Reading an antibody interface with a Fis family transcriptional regulator

Target, a bacterial Fis family transcriptional regulator: MPPLRDRREDILPLARQLLAEATIRLKRPIEGLSPRAADQLLRYKWPGNVRELENAMERAVALARVNRTDFDDLPEEVRQAVPVPSPSGHVKALEEVEKEYILAVLALNDGNQTRTAEQLEIGSATLYRKLKKFGAEAGDGEPDSS

Starting antibody Fv: VH: QVQLQQSDAELVKPGASVKISCKASGYTFTDYYMHWAKQKPEQGLEWIGYIYPANGKTKYNEKFKGKATLTADKSSSTAYMQLNSLTSEDSAVYFCKRNWADHWGQGTTLTVSS VL: DIQMTQSPASLSVSVGETVTITCRASENLKDFLAWYQQKQGKSPQLLVYAASHLEDGVPSRFSGSGSGTQYSLKINSLQSEDFGSYYCQHIGGSEWTFGGGTRLEIK

Predicted starting complex, target first:
Amino acid sequence: MPPLRDRREDILPLARQLLAEATIRLKRPIEGLSPRAADQLLRYKWPGNVRELENAMERAVALARVNRTDFDDLPEEVRQAVPVPSPSGHVKALEEVEKEYILAVLALNDGNQTRTAEQLEIGSATLYRKLKKFGAEAGDGEPDSS
Amino acid sequence: QVQLQQSDAELVKPGASVKISCKASGYTFTDYYMHWAKQKPEQGLEWIGYIYPANGKTKYNEKFKGKATLTADKSSSTAYMQLNSLTSEDSAVYFCKRNWADHWGQGTTLTVSS
Amino acid sequence: DIQMTQSPASLSVSVGETVTITCRASENLKDFLAWYQQKQGKSPQLLVYAASHLEDGVPSRFSGSGSGTQYSLKINSLQSEDFGSYYCQHIGGSEWTFGGGTRLEIK
Repeated sequence: MPPLRDRREDILPLARQLLAEATIRLKRPIEGLSPRAADQLLRYKWPGNVRELENAMERAVALARVNRTDFDDLPEEVRQAVPVPSPSGHVKALEEVEKEYILAVLALNDGNQTRTAEQLEIGSATLYRKLKKFGAEAGDGEPDSS
Repeated sequence: QVQLQQSDAELVKPGASVKISCKASGYTFTDYYMHWAKQKPEQGLEWIGYIYPANGKTKYNEKFKGKATLTADKSSSTAYMQLNSLTSEDSAVYFCKRNWADHWGQGTTLTVSS
Repeated sequence: DIQMTQSPASLSVSVGETVTITCRASENLKDFLAWYQQKQGKSPQLLVYAASHLEDGVPSRFSGSGSGTQYSLKINSLQSEDFGSYYCQHIGGSEWTFGGGTRLEIK
């Protein structure tokens, strides 16, 4: 099984699953991660892989003071991670990074578009247009020949 | 182009179960929630629930808990809804829909008749 | 649980008339409201998203308005192809809520 740092697209879905499991065990009504917390999870390299992520989510649920896990509920080493381009990953187009982030936040909110738009600080029309655009091929430039 | 192709109409007996399919194409199946809705003849639309194909997470309208079971097969890009313990009240058209406002399946008519 | 009340339940009108359909919610929808047209035997087709934005390809005689808890769909100069059913939907939550529908019949 590859390390989490090499499968970054799995980090947020797995974090949400582990968070949900922890909320059941601890009987705390935590509904998800804030966008800031979610972003920070993506910045960290997770040297302890899935086990470290599980421990972080369990701890965040135990320490959360509201119905959502926030940046401050994450372990200090996760909070202090800085953005680093992955040397083993592909450099993605900015639009693709935006798409992945928006979809990740939507998934953190269990498909709740109102909360997603609020956290992203965009309007409902803007969110709809972005989601619609991501579901279509890029159309306005020269055709991609490769 | 996004397409949601649903399975053919079903005629079943009371007490049986049925499984309706919704095959997605034209987008990344695992990126979006798939919702299901029920529409009885000459009546409005009623939300059943969703599945998130990436991880299989579901949520149901309380009215449909125990009646409907939502699953997804990532390899075939197909979502499924199983309806159990069918009665005449389950006779309706059932739609699948991606989690924003622009794409519906064509509908699957279910008739429960003794 | 969001409650949605759509009115009127049905209308009988002539070609060329102007029609207004309303949708009232039990709480602020923050413009996460869509309007659909449904022809008999067909799936719903999106007309308006985000309360007031017309979907691409929808004729300009359709318009959406409103905010908060009250929203409207207006059809100017009704055409014969406009008959059918119309629905509002709140799409903003994890759960979805539909209005009860409006049956638009040509007189």

The site is a helical stretch from about target Lys99 to Gly135, including a loop at Asp110 to Asn112. Numbering runs sequentially along each chain. All structures and outcomes here are computed, not measured. Each variant is built on the best design so far and compared with it.

Would glutamate in place of heavy-chain Tyr33, with asparagine in place of light-chain Tyr49, make a stronger or weaker binder?

Prediction: Much weaker, it seems. Tyr33 packs against target Leu106, Asp110 and Gly111, and Tyr49 against target Ala125, Tyr128 and Arg129. With both rings gone, no reliable pose emerges, so neither mutation can be singled out.

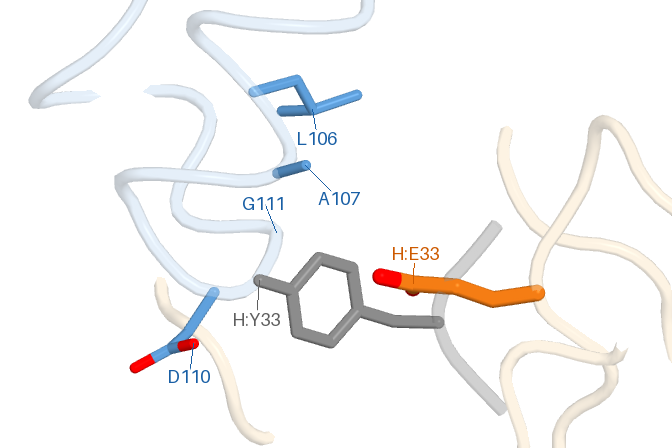
Glutamate (orange) in place of heavy-chain Tyr33 (gray), with target Leu106, Ala107, Asp110 and Gly111 (blue). The close-ups each come from a single predicted structure, whose polar contacts are dashed; only those that persist from model to model count as bonds in the text.

How would you describe the impact of glutamine in place of heavy-chain Asn99 and histidine in place of light-chain Ile91?

Prediction: Positive, most likely. Asn99 hydrogen-bonds to target Gln113 through backbone, while the longer glutamine bonds to the target Gly111 backbone. Ile91 only grazes Gln113, whereas histidine hydrogen-bonds to it. Polar partners may suit this spot, and both mutations carry forward.

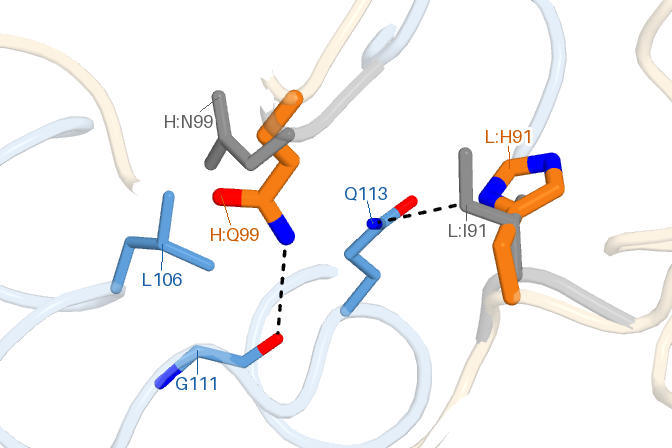
Heavy-chain Gln99 and light-chain His91 with target Leu106, Gly111 and Gln113, the old binder overlaid on the new pose.

For tighter binding, is valine in place of light-chain Phe32, with histidine in place of light-chain Tyr49, worth synthesizing?

Prediction: No, it probably binds far worse. Phe32 rests on target Gln113, Thr114, Ala117, Ser124 and Leu127, and Tyr49 hydrogen-bonds to target Arg129. The variant cannot be placed confidently, perhaps because both replacements cover less surface.

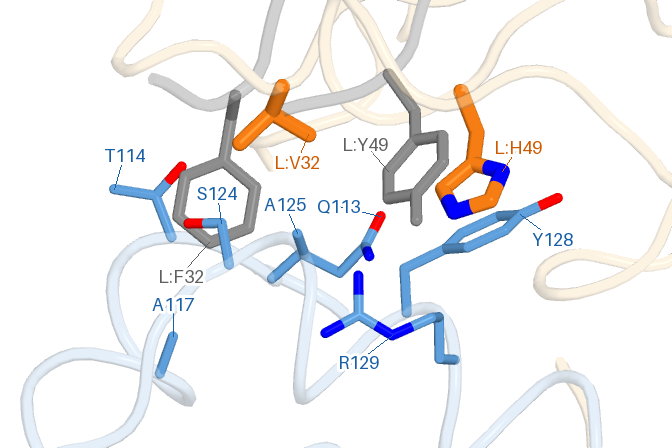
Light-chain Val32 and His49 with target Gln113, Ser124, Tyr128 and Arg129.

How do threonine in place of heavy-chain Asp31 and valine in place of light-chain Phe32 affect recognition?

Prediction: Recognition suffers badly. Threonine keeps the packing on target Leu103 but, being uncharged, loses the salt bridge to target Lys99. Valine merely brushes target Gln113 and Ser124.

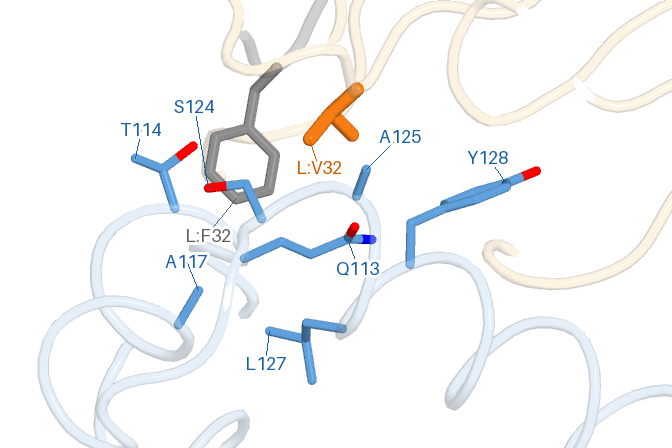
Light-chain Val32 with target Gln113, Thr114, Ala117 and Ser124.

Would valine in place of light-chain Phe32, alone, make a stronger or weaker candidate?

Prediction: Weaker, it seems. Valine appears too short to fill the ring's space, and light-chain Asp31 and Ala50 also lose contact with target Ser124. The drop is smaller than in the previous variant, suggesting that heavy-chain Asp31 and its salt bridge contribute too.

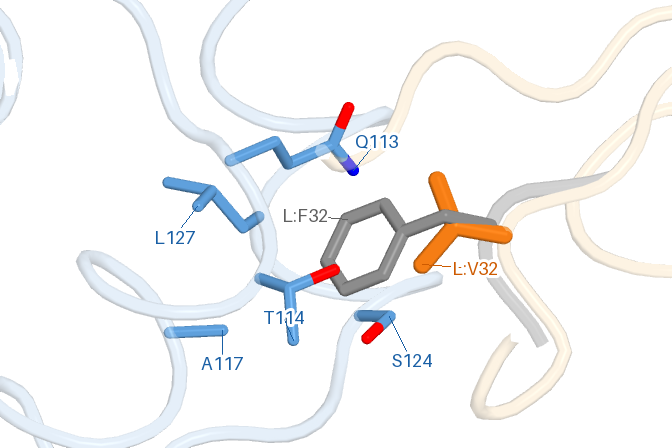
Light-chain Val32 with target Gln113, Thr114, Ala117, Ser124 and Leu127.

What is the impact of glutamine in place of light-chain Phe32 and methionine in place of light-chain Tyr49?

Prediction: Strongly negative, most likely. Glutamine trades broad packing for a hydrogen bond to target Ser124. Methionine still lies against target Tyr128 but loses Arg129. Flexible side chains seem poor substitutes for this pair of rings.

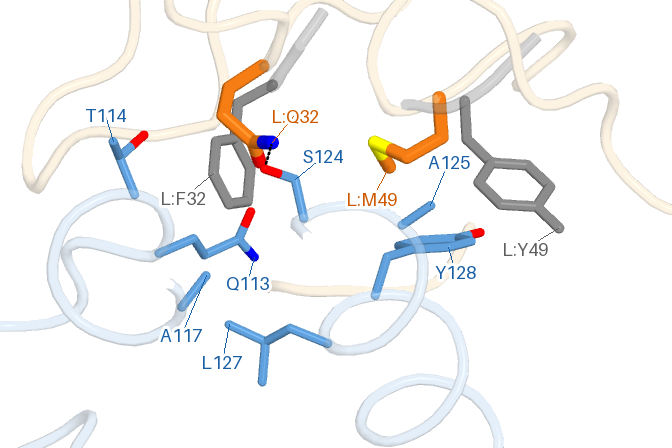
Light-chain Gln32 and Met49 with target Gln113, Ser124 and Tyr128.

Is arginine in place of heavy-chain Gln99 worth making for tighter binding?

Prediction: No, it probably binds far worse. Glutamine hydrogen-bonds to the target Gly111 backbone, while arginine yields no dependable pose. Its length and charge may be hard to accommodate against this loop.

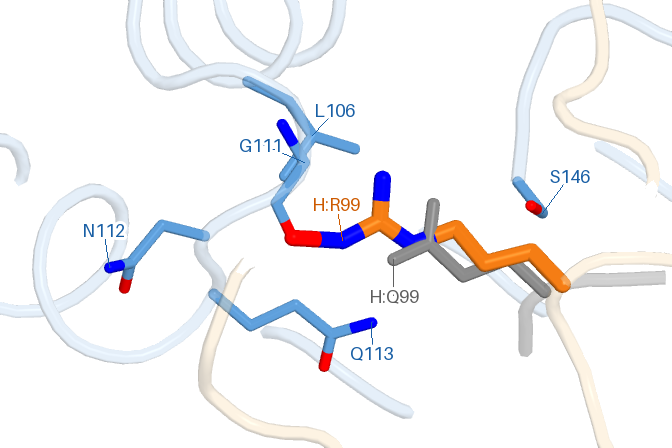
Heavy-chain Arg99 with target Leu106, Gly111, Asn112 and Gln113.

Could you help me understand how phenylalanine in place of light-chain Gly92 affects recognition?

Prediction: Recognition suffers severely. Gly92 makes backbone-to-backbone hydrogen bonds with target Gln113 and Thr114. Such a close approach probably leaves no room for a ring, and the variant's pose is uncertain.

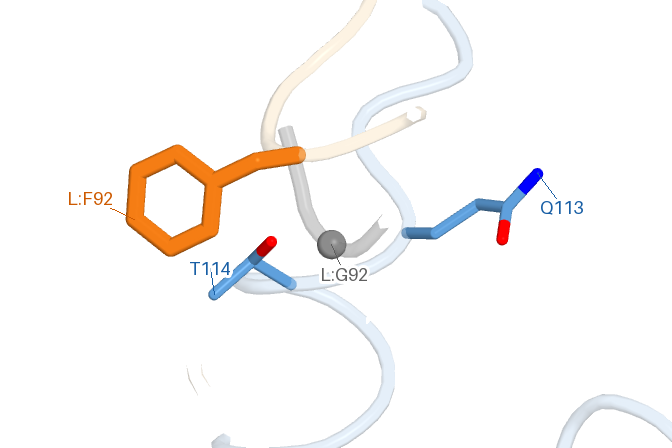
Light-chain Phe92 with target Gln113 and Thr114.

Would serine in place of heavy-chain Lys57, with isoleucine in place of light-chain Tyr49, bind more strongly or more weakly?

Prediction: Much more weakly, it seems. Serine loses the salt bridge to target Asp110 and makes no lasting contact. Isoleucine keeps target Tyr128 but gives up the packing and hydrogen bond with Arg129. Either loss could be responsible.

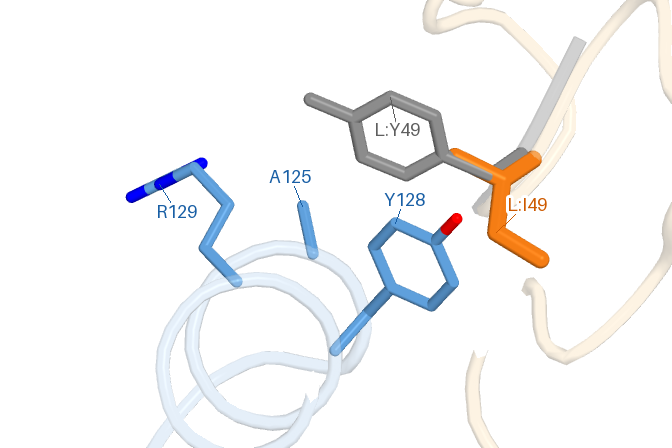
Light-chain Ile49 with target Ala125, Tyr128 and Arg129.

How would you describe the impact of lysine in place of heavy-chain Gly26 and tyrosine in place of light-chain Phe32?

Prediction: Very negative, most likely. Gly26 skims the target around Gly135, and lysine finds no stable partner. Tyrosine gains a hydrogen bond to the target Gln113 backbone but stops packing on Ala117 and Leu127. Its hydroxyl may fit poorly, though the lysine could also be the cause.

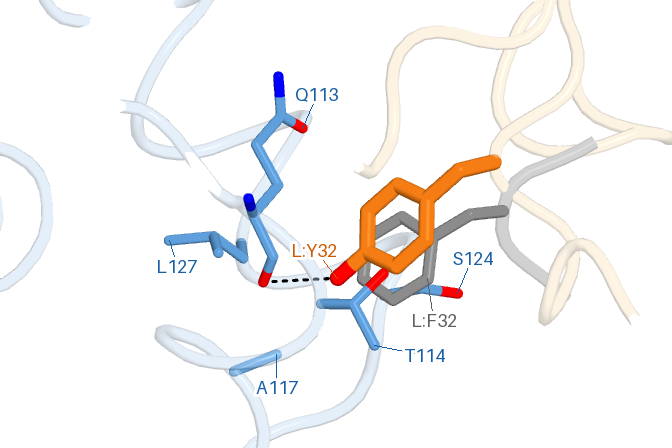
Light-chain Tyr32 with target Gln113, Thr114, Ala117, Ser124 and Leu127.

For tighter binding, is arginine in place of heavy-chain Tyr27, with serine in place of heavy-chain Ala101, worth synthesizing?

Prediction: Probably not; binding looks unchanged. Position 27 only grazes the target's tail with either residue. Serine loses alanine's contacts with target Tyr128 and Lys132, apparently at little net cost.

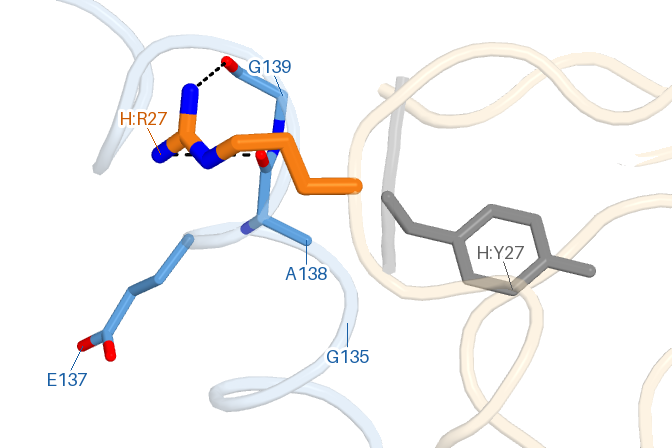
Heavy-chain Arg27 with target Gly135, Glu137, Ala138 and Gly139.

What do alanine in place of heavy-chain Gly26 and leucine in place of light-chain Phe32 do to recognition?

Prediction: Recognition suffers greatly. Alanine makes no steady contact, and the pose shifts. Leucine packs on target Gln113, Ser124 and Tyr128, leaving Thr114, Ala117 and Leu127. Greasiness alone may not replace a flat ring, although the two mutations cannot be separated.

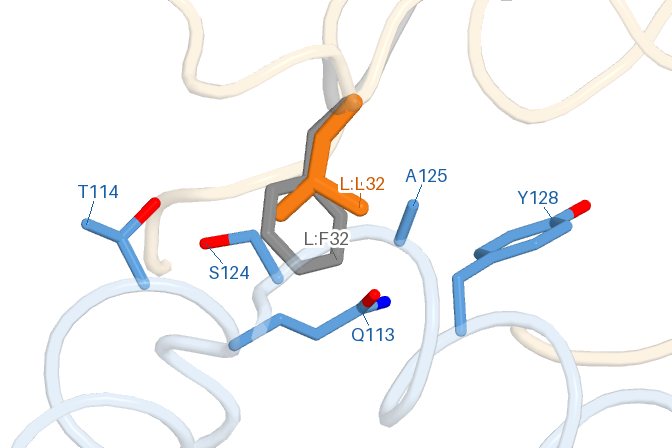
Light-chain Leu32 with target Gln113, Ser124 and Tyr128, the old binder overlaid on the new pose.

Would histidine in place of heavy-chain Tyr50, with serine in place of heavy-chain Ala101, make a stronger or weaker candidate?

Prediction: Neither; it seems equivalent. Histidine loses tyrosine's hydrogen bond to the target Asp110 backbone, and serine only brushes target Tyr128. These contacts appear dispensable, and the best design so far stays.

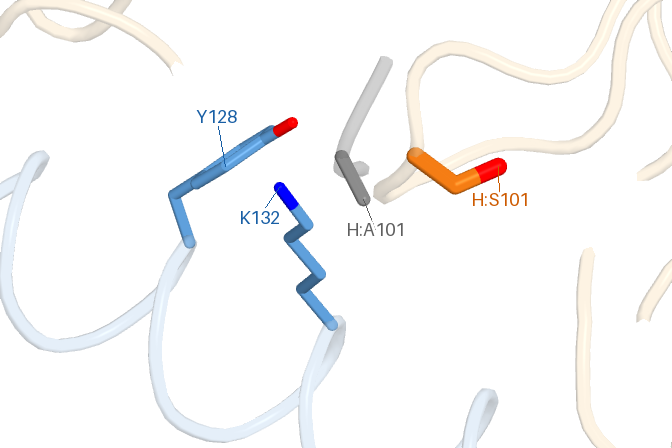
Heavy-chain Ser101 with target Tyr128 and Lys132.

What is the impact of isoleucine in place of light-chain Gly93?

Prediction: Negative, most likely. Glycine lightly touches target Gly111 through Thr114, while isoleucine packs on Asn112. The added packing does not explain the decline; a branched residue may strain the loop beside light-chain Gly92.

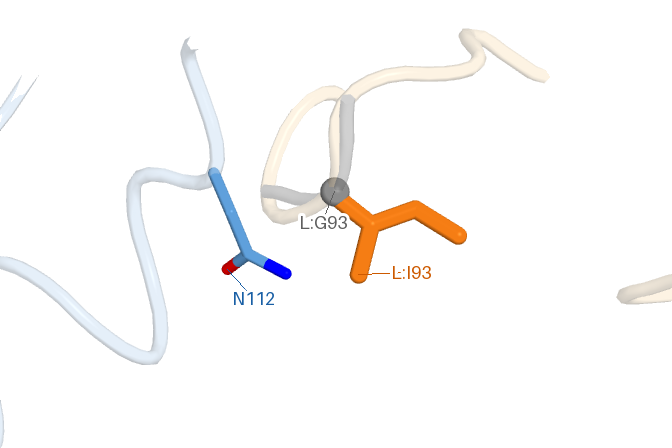
Light-chain Ile93 with target Asn112.

Is valine in place of heavy-chain Trp100 worth making for tighter binding?

Prediction: Yes, likely worth it. Tryptophan packs on target Leu106, Gln113, Leu127, Tyr128 and Leu131, and valine on just Leu131 and Lys132. Light-chain His91 also loses its hydrogen bonds to target Gln113. The contacts do not account for the gain, though the bulky ring may be a crowded fit. Valine carries forward.

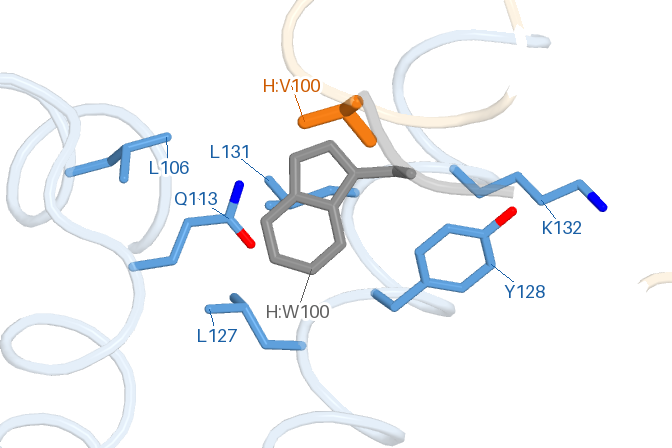
Heavy-chain Val100 with target Leu106, Leu127, Tyr128, Leu131 and Lys132.

How does phenylalanine in place of both heavy-chain Tyr32 and Tyr33 affect recognition?

Prediction: Recognition improves. Both positions give up hydrogen bonds to the target backbone. Phe32 trades target Leu131 for Leu103 while keeping Phe134 and Gly135, and Phe33 adds target Leu106 and Ala107 to Asp110 and Gly111. This largely nonpolar face may prefer rings without hydroxyls. The pair is kept, with the credit shared.

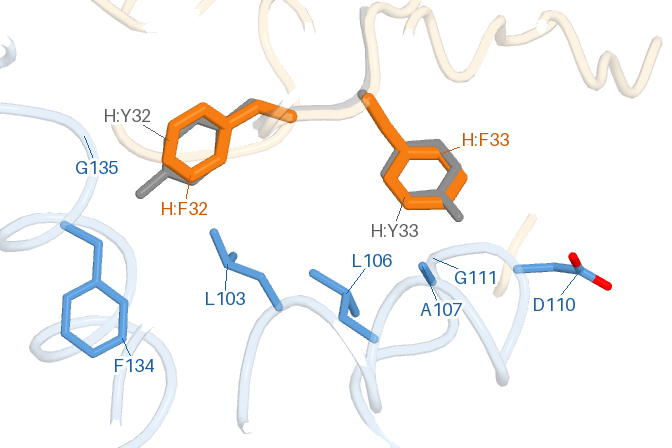
Heavy-chain Phe32 and Phe33 with target Leu103, Leu106, Ala107 and Phe134.

The best design overall carries heavy-chain Phe32, Phe33, Gln99 and Val100 and light-chain His91. It has a confidently modelled interface and is predicted to bind far better than the start.

Final design: VH: QVQLQQSDAELVKPGASVKISCKASGYTFTDFFMHWAKQKPEQGLEWIGYIYPANGKTKYNEKFKGKATLTADKSSSTAYMQLNSLTSEDSAVYFCKRQVADHWGQGTTLTVSS VL: DIQMTQSPASLSVSVGETVTITCRASENLKDFLAWYQQKQGKSPQLLVYAASHLEDGVPSRFSGSGSGTQYSLKINSLQSEDFGSYYCQHHGGSEWTFGGGTRLEIK

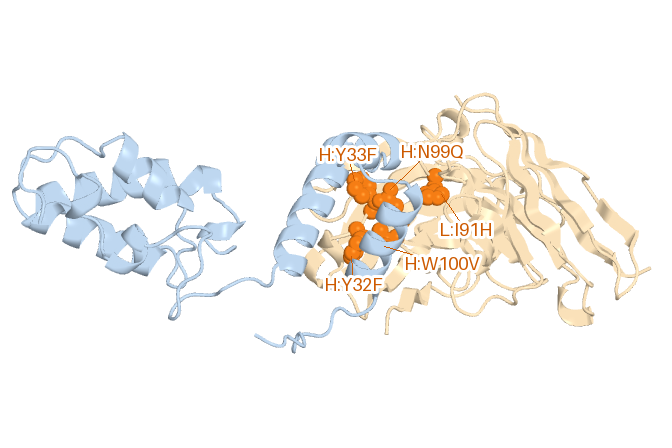
The final complex, target pale blue and binder pale orange, with changed side chains as orange spheres.

What does this target want? The predictions favor aromatic packing: light-chain Phe32 between target Gln113 and Leu127, light-chain Tyr49 against target Tyr128 and Arg129, and heavy-chain Phe32 and Phe33 on the face bearing target Leu103, Leu106 and Phe134. Tyr49 is only ever changed alongside other residues, so its case is less direct.

They also favor compact, nonpolar valine at heavy-chain 100, neutral, polar glutamine at heavy-chain 99, adopted with light-chain His91, and glycine at light-chain 92 and 93. Complementary charges look worth keeping, notably heavy-chain Asp31 opposite target Lys99 and, less certainly, heavy-chain Lys57 opposite target Asp110.

Heavy-chain 27, 50 and 101 appear tolerant of the mutations tried. The predictions argue against shrinking light-chain Phe32, placing arginine at heavy-chain 99, or adding bulk where the light-chain backbone meets the target.